# Fitting a nanobody to an acidic site on IrpA

A surface crowded with aspartate and glutamate poses a chemical problem. Carboxylates hold water tightly, and a binder that covers them must repay the lost hydration with salt bridges or hydrogen bonds while also fitting the nonpolar groups between them. Here that surface belonged to iron-regulated protein A (IrpA) from Synechococcus elongatus, and the binder was a nanobody. All structures and effects on binding were predicted by a computer model, and none was measured.

Target sequence: LITNQTIQGFVDQVVVPSYVSVAAGATQLEQALQTYQQAPTAANLEAARQAWRVARDRWEQTECFAFGPADSEGFDGAMDTWPIDRQGLKTAAAQPVEQREDSRKGFHAIEELLFAATEPTLSDRQHLVILATDLTKQAQGLVTRWQQASDQPAYRSVLLSAGSTDSAYPTLNAAGTEIVQGLVDSLSEVASEKIGGPLETQEPDRFESFVSRNTLSDLRNNWTGAWNVYRGQRSDGVAAGSLQQRLQQQHPVIAQQLDQQFATARQALWAIPEPIETNLASPRGKVAVLTAQTAIAAVSDTLERQVLPLVQ

Starting nanobody: EVQLVESGGGLVQPGGSLRLSCAASGFIFSYYAMGWFRQAPGQEREFVALISRYGGSTDYSDSAKGRFTISRDNAKNTVYLQMNSLKPEDTGVYFCAAKRGYKYYPTPASYDYWGQGTQVTVSS

Computed backbone of the complex, before any changes:
Amino acid sequence: LITNQTIQGFVDQVVVPSYVSVAAGATQLEQALQTYQQAPTAANLEAARQAWRVARDRWEQTECFAFGPADSEGFDGAMDTWPIDRQGLKTAAAQPVEQREDSRKGFHAIEELLFAATEPTLSDRQHLVILATDLTKQAQGLVTRWQQASDQPAYRSVLLSAGSTDSAYPTLNAAGTEIVQGLVDSLSEVASEKIGGPLETQEPDRFESFVSRNTLSDLRNNWTGAWNVYRGQRSDGVAAGSLQQRLQQQHPVIAQQLDQQFATARQALWAIPEPIETNLASPRGKVAVLTAQTAIAAVSDTLERQVLPLVQ
Amino acid sequence: EVQLVESGGGLVQPGGSLRLSCAASGFIFSYYAMGWFRQAPGQEREFVALISRYGGSTDYSDSAKGRFTISRDNAKNTVYLQMNSLKPEDTGVYFCAAKRGYKYYPTPASYDYWGQGTQVTVSS
Repeated sequence: LITNQTIQGFVDQVVVPSYVSVAAGATQLEQALQTYQQAPTAANLEAARQAWRVARDRWEQTECFAFGPADSEGFDGAMDTWPIDRQGLKTAAAQPVEQREDSRKGFHAIEELLFAATEPTLSDRQHLVILATDLTKQAQGLVTRWQQASDQPAYRSVLLSAGSTDSAYPTLNAAGTEIVQGLVDSLSEVASEKIGGPLETQEPDRFESFVSRNTLSDLRNNWTGAWNVYRGQRSDGVAAGSLQQRLQQQHPVIAQQLDQQFATARQALWAIPEPIETNLASPRGKVAVLTAQTAIAAVSDTLERQVLPLVQ
Repeated sequence: EVQLVESGGGLVQPGGSLRLSCAASGFIFSYYAMGWFRQAPGQEREFVALISRYGGSTDYSDSAKGRFTISRDNAKNTVYLQMNSLKPEDTGVYFCAAKRGYKYYPTPASYDYWGQGTQVTVSS
């Protein structure tokens, strides 16, 4: 099922461009926060808030491939730890960001200072720039770890050399298992935790991006990231050698089922009224959220029960 | 069959230290985030610490921060909890837990597998 073309397309058409896009978004957020600090107008606040949403969108499309350096070198923790330590964040301004626990920095620390109050204070604006500078450094570092060798090989090279003695992936199927497992884990987490937790408890602040009301965008981007991995590219169409194309060729019934399930999940996610945080309590919102949860779970289940065995 | 087997519990004086270990088998250890939870008599299980699949990210409860350190050795399929400056309120049964995936949560319902627990008693 998995070929060298499959792995190369995954890395070069999806992963690396996605991380480059995150770094660009983080840079634009840093610039918007610098501008806001220098000229704290309502327009500059809104521009900074929009820059955060753009960077967040790009980041959330990378969740299903958060293996390797994103974990082992602490980039995911530094960028995306949630929940944050709200009290510790308030007192952390004097603490160098490199010395902070992950719960006092990253996207959600920025979210808290940028969105929780009607307007950030002078101290908040100074702190936001420090946080955004660190976020940019982490995002650029993650790109570097995928693209450039140092005391460890570029992670691109680790994946592209799957099946050699120099790779963490001793076979093509080992790399394929990591890719498919990433899809399963991301989508199952969306259904069971990101949607399931707040739905079961009826506590809107259990939504990850409650403070900014950005959770539905996060979920839609999680779907988009998984869809891009399945198709082997970020643009419309089906990439040559992609998981989707290989399944269409070798297991057309499974491919047809997955294609339909992805489409159904997309339709259900985009039918949820914005913002999910305030619409969860309504009967219509609950039905829409339950429908999306079920549809996303179905994609993950088919990937786990029918596709994962094919790469093992 | 999946097994998580905790060890290293015992009786210790306030201010003392213990190191808990949890040996895992029956699943691919590097696919799982690992957590420690504890349960005092008459209380619900509470989150203590967690560690991501490759150890790059950790999180701690407020009561554990600065005193406890979670670590893992994927070559030995083992997760550890170093507990320093122990207090009587740390007394309880400590459980190792495993969760598949990239994101980690401090809630017991998120975890797929559980050990049987090891008793930690800090004498008053």

In the starting model, the nanobody's first binding loop, CDR1, rested against target T177 and Q181, and CDR2 gathered around target D71. CDR3 set tyrosines against target F67 and W82 and basic side chains against several carboxylates. Each mutant was compared with the parent sequence, meaning the best design up to that point.

## I28T and S57H

The mutant carrying I28T in CDR1 and S57H in CDR2 ranked about level with the parent sequence. Binder position 28 made no lasting contact as either residue. Binder S57 had only grazed the target, whereas histidine lay against target G77 and hydrogen-bonded to T81 and D102. Meanwhile, binder Y105 lost its hydrogen bond to target E189, so gains and losses may have cancelled. Neither edit was kept.

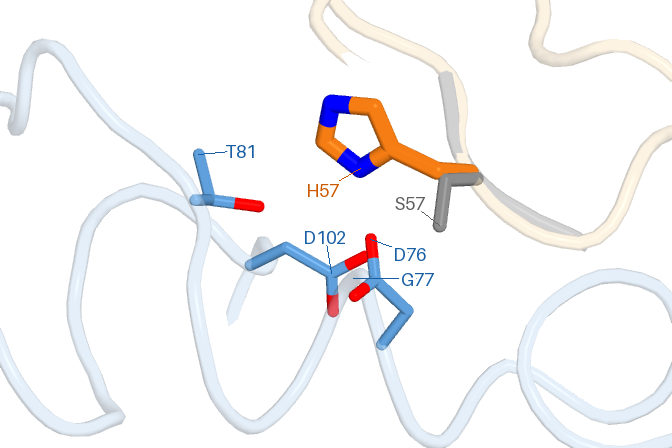
Binder edit S57H is shown with the old side chain in gray, the new one in orange, and target D76, G77, T81 and D102 in blue. Throughout, dashed lines are the polar contacts of just the one model drawn; the text goes by what most predictions agree on, which may be fewer bonds.

## Y31S, Y54F and Y102K

Replacing a tyrosine in each loop, through Y31S, Y54F and Y102K, was predicted to be tolerated but brought no gain. Binder S31 exchanged ring packing for hydrogen bonds to target Q181 and D185, and binder F54 kept the backbone hydrogen bond to target D71. In CDR3, Y102 had nestled among target C64, A66, F67 and G182, while lysine instead formed salt bridges with E63, D76 and D80. Charge pairing may have compensated for the lost aromatic contact. The parent sequence was retained.

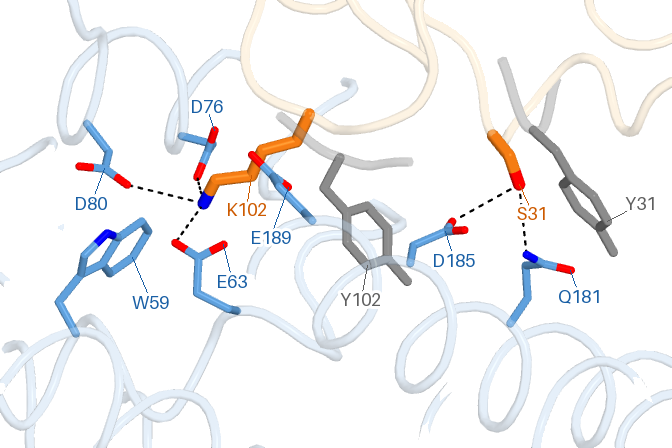
Binder edits Y102K and Y31S appear with target residues including E63, D76, D80, Q181 and D185.

## I28T, S57K and T107E

With I28T, S57K and the CDR3 edit T107E, predicted affinity fell sharply. None of the replaced residues had engaged the target firmly, and the mutant could not be placed reliably, so its contacts offered no explanation. An added glutamate might be repelled by so acidic a site, but its effect could not be separated from that of the lysine. The mutant was discarded.

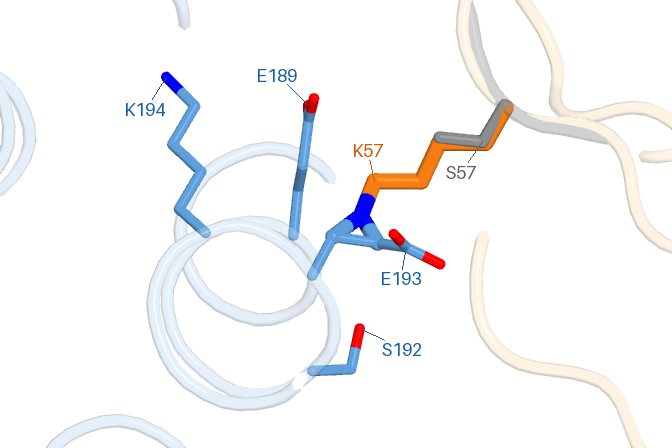
Binder edit S57K is shown with the old binder laid onto the new pose, beside target E189, S192, E193 and K194.

## I28T, Y54H and T107Y

The combination of I28T, Y54H and T107Y ranked far better and became the parent sequence. Binder T28 still had no steady partner, and H54 reproduced the tyrosine's contacts with target D71 and S72. The clearest difference lay at binder position 107, where threonine had made no lasting contact and tyrosine reached target R206. Aromatic rings can lie favorably along an arginine side chain, which made this a plausible source of the gain, although no edit was tested alone.

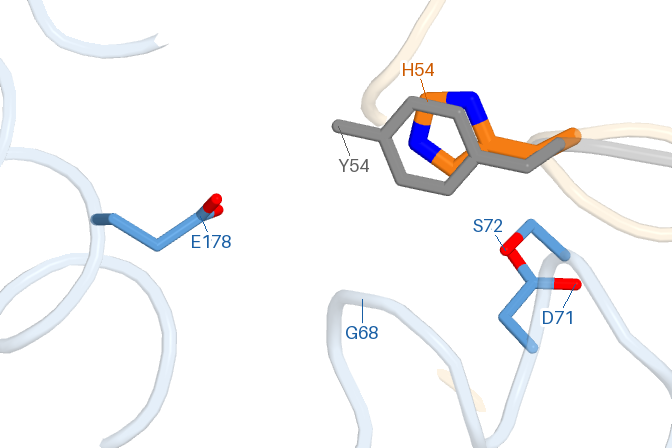
Binder edit Y54H is drawn with target G68, D71, S72 and E178.

## S30D, Y31W and H54R

Predicted affinity rose when S30D and Y31W in CDR1 were joined by H54R, and all three edits were carried forward. Binder position 30 had no steady contact before or after, and arginine at 54 preserved the contacts of histidine. Binder Y31 had leaned on target Q181, while the broader tryptophan also covered E178. That extra coverage may have helped, but the improvement belonged to the set as a whole.

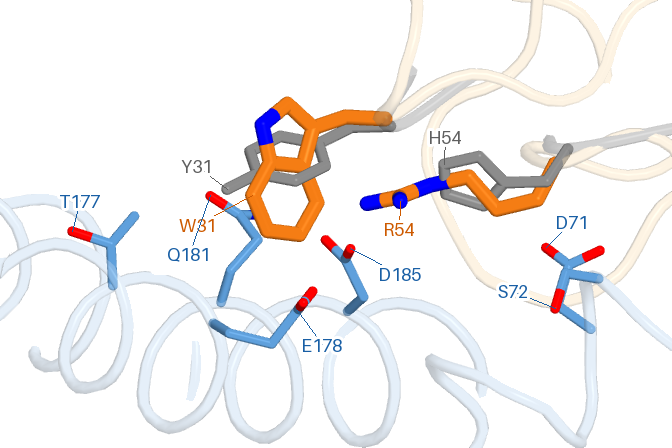
Binder edits H54R and Y31W are shown with target D71, S72, T177, E178, Q181 and D185.

## W31K and R54G

W31K together with R54G left predicted affinity essentially unchanged. Binder K31 replaced the indole's packing with a salt bridge to target E178. Glycine at binder position 54 gave up the packing against target D71 and S72 but kept the backbone hydrogen bond to D71, which requires no side chain. This suggested that the main chain supplied much of what position 54 contributed. The edits were not adopted.

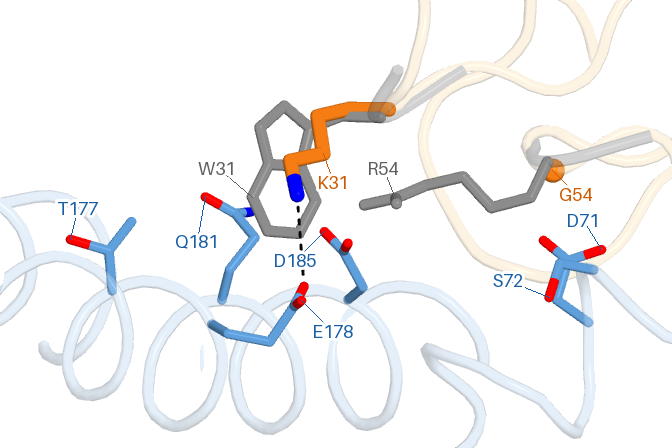
Binder edits R54G and W31K appear near target D71, S72, E178 and Q181.

## W31A and S110Y

The mutant with W31A and the CDR3 edit S110Y ranked alongside the parent sequence, which stayed in place. Alanine lost the tryptophan's contacts with target E178 and Q181. At binder position 110, a hydrogen bond to target E193 gave way to a ring lying against E193 and G197. Either a gain in one loop offset a loss in the other, or neither edit mattered much.

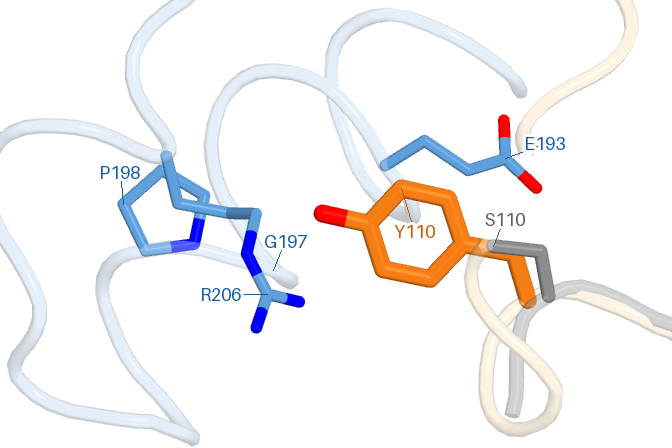
Binder edit S110Y is drawn with target E193, G197, P198 and R206.

## W31Y and S57Q

Pairing W31Y with S57Q was predicted to destabilize the complex severely, and the mutant was dropped. Binder Y31 touched target Q181 but no longer covered E178. Binder S57 had hydrogen-bonded to the backbone of target G77, whereas glutamine pressed against G77 and bonded to T81. The salt bridge from binder K99 to target E189 also disappeared. Any of these changes could have contributed, and this mutant alone could not apportion the loss.

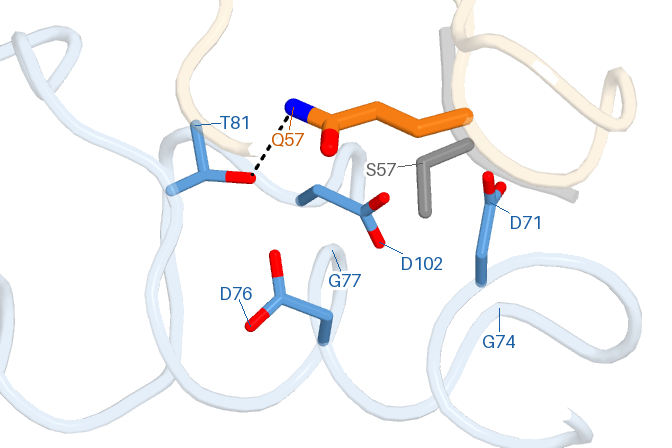
Binder edit S57Q is shown among target D71, G74, D76, G77, T81 and D102.

## R54Y and Y107W

R54Y with Y107W ranked slightly better, and both edits entered the parent sequence. The restored tyrosine at binder position 54 met target D71 and S72 much as arginine had, and binder G56 regained a backbone hydrogen bond to target D71. Tryptophan at binder position 107 held on to target R206 and extended to W82 and P83. A larger ring probably suited this nonpolar patch, though the small gain could have come from either edit.

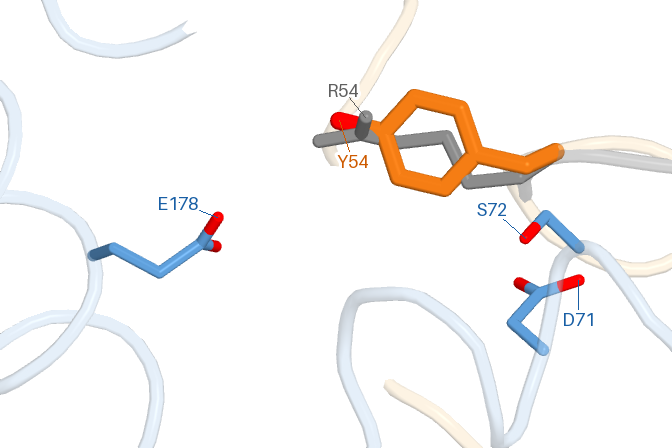
Binder edit R54Y appears beside target D71, S72 and E178.

## P106S

The single CDR3 edit P106S was predicted to be strongly damaging. Proline had rested against target P83, and serine found no steady partner. Farther away, binder Y102 lost contact with target F67, and binder R53 moved its salt bridge from target E178 to D185. Because proline restricts the backbone, it may have held the loop in shape as well as supplying nonpolar contact. P106 was retained.

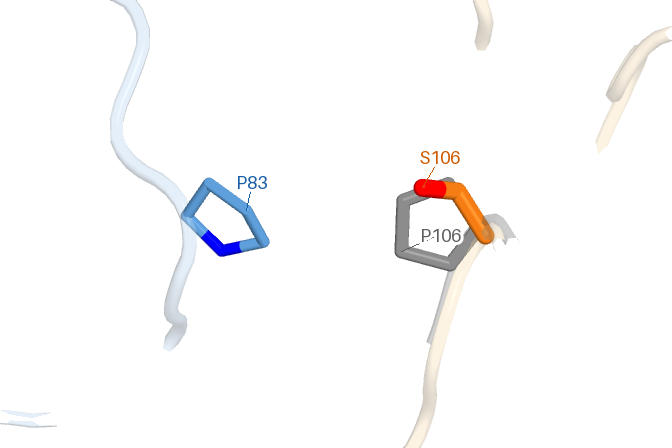
Binder edit P106S is drawn with target P83.

## T58K

Predicted affinity was slightly higher with the CDR2 edit T58K, which was kept. Both threonine and lysine merely brushed target D102, and binder S57 lost its hydrogen bond to target G77, so the contacts did not explain the gain. Longer-range attraction between the added positive charge and the acidic surface was one possibility.

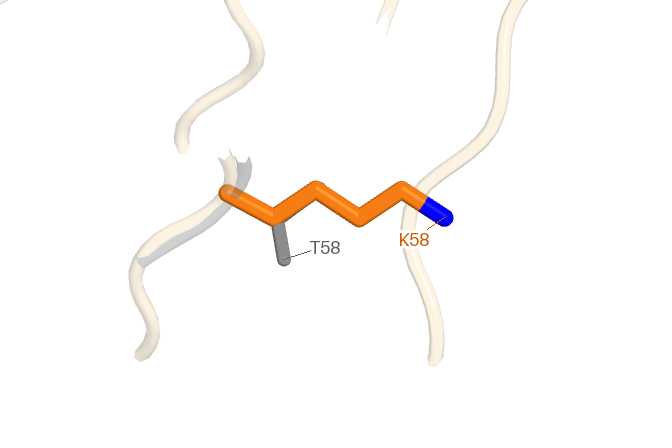
Binder edit T58K is shown with no target residue close enough to be drawn.

## W31Y, Y54R and K58T

A mutant combining W31Y, Y54R and K58T ranked worse and was set aside. Binder W31 had spanned target T177, E178 and Q181, but tyrosine reached only Q181. Binder R54 added a salt bridge to target E178, while binder T58 made no lasting contact. In CDR3, K103 lost its salt bridge to target D76, and binder Y105 parted from target E189. The new charge pair apparently did not repay these losses.

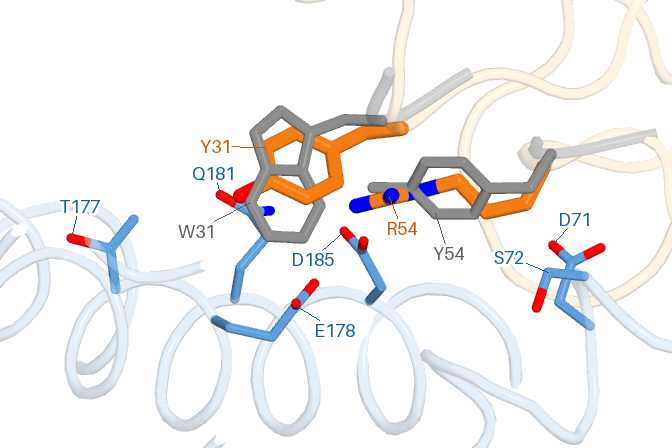
Binder edits Y54R and W31Y are shown with target D71, S72, T177, E178, Q181 and D185.

## S57Q

On its own, S57Q lowered predicted affinity, so serine stayed. Where serine had only skimmed the surface, glutamine again lay against target G77 and hydrogen-bonded to T81. However, binder R100 lost its salt bridge to target E304, and binder Y102 lost its hydrogen bond to the backbone of target C64. Accommodating glutamine may have shifted the wider interface. Size alone was an unlikely cause, since histidine had been tolerated here in an earlier background.

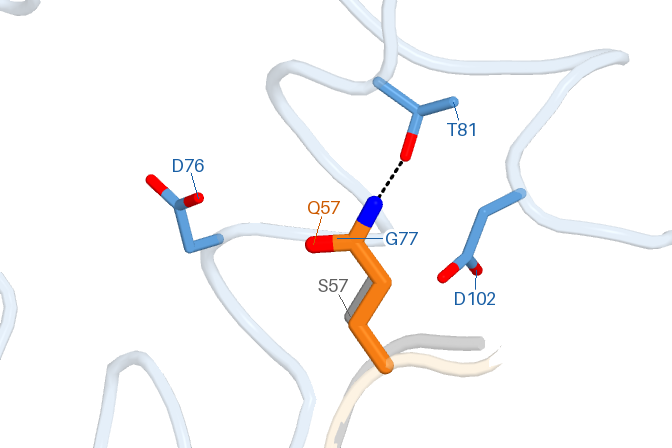
Binder edit S57Q appears with target D76, G77, T81 and D102.

## Y54S

The edit Y54S was predicted to be tolerated, with no clear change in rank. Serine kept the backbone hydrogen bond to target D71 and added hydrogen bonds to D71 and the backbone of S72. Binder R53 and G56 lost their own backbone bonds to target D71, perhaps evening the balance. Tyrosine remained in the parent sequence.

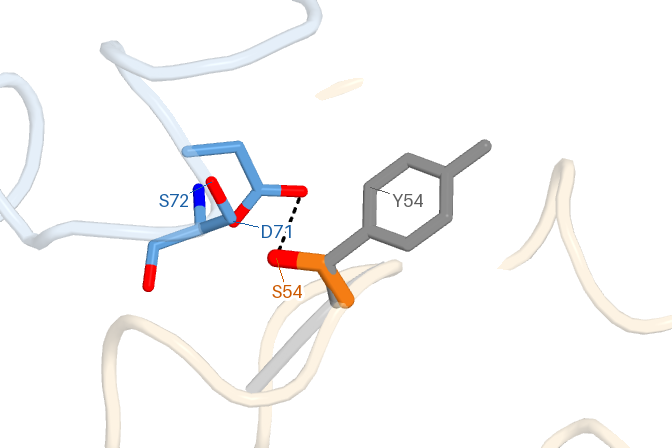
Binder edit Y54S is drawn with target D71 and S72.

## The final design: I28T, S30D, Y31W, T58K and T107W

The best design was the parent sequence established by T58K. It carried I28T, S30D, Y31W, T58K and T107W, with position 54 back at its original tyrosine. It ranked far better than the starting nanobody, and its interface was predicted with confidence.

Final sequence: EVQLVESGGGLVQPGGSLRLSCAASGFTFDWYAMGWFRQAPGQEREFVALISRYGGSKDYSDSAKGRFTISRDNAKNTVYLQMNSLKPEDTGVYFCAAKRGYKYYPWPASYDYWGQGTQVTVSS

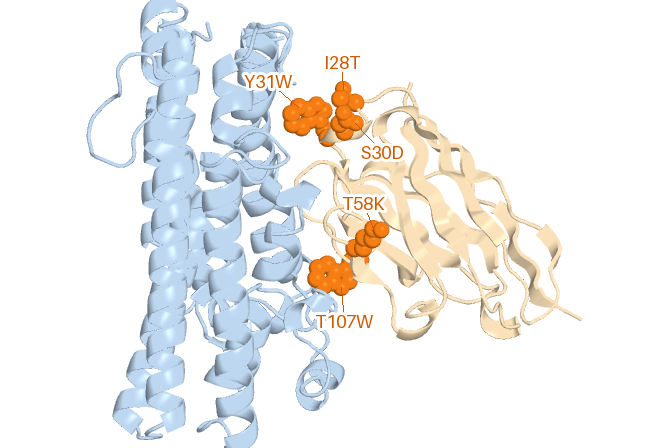
The whole final complex is shown with the target in pale blue, the binder in pale orange, and the side chains that differ from the start as orange spheres.

## What this target wants from a binder

The predictions favored a binder that met carboxylates with basic side chains and covered the patches between them with rings. In the final model, binder R53 paired with target E178, and framework K65 with target D85 and E101. In CDR3, K99 paired with target E189, R100 with target D185 and E304, and K103 with target D76 and D80. None of these was edited, so their importance was inferred from contacts alone.

The favored CDR3 also placed Y102 against target F67, and Y105, P106 and a large aromatic residue at 107 across target W82, P83 and R206. Proline at 106 had the most direct support, while lysine at 102 and tyrosine at 110 were tolerated alongside other edits. In CDR1, tryptophan at 31 belonged to the best-ranked designs, although lysine and alanine were accommodated in combination.

CDR2 held target D71 largely through its backbone, and binder position 54 kept that bond with every residue tried. The predictions slightly favored lysine at binder position 58 and supported leaving serine at 57. They disfavored glutamine at 57, serine at 106 and the combination containing S57K and T107E, and both mutants that returned W31 to tyrosine ranked worse. A new hydrogen bond or salt bridge did not by itself ensure higher predicted affinity, because contacts elsewhere could be lost at the same time.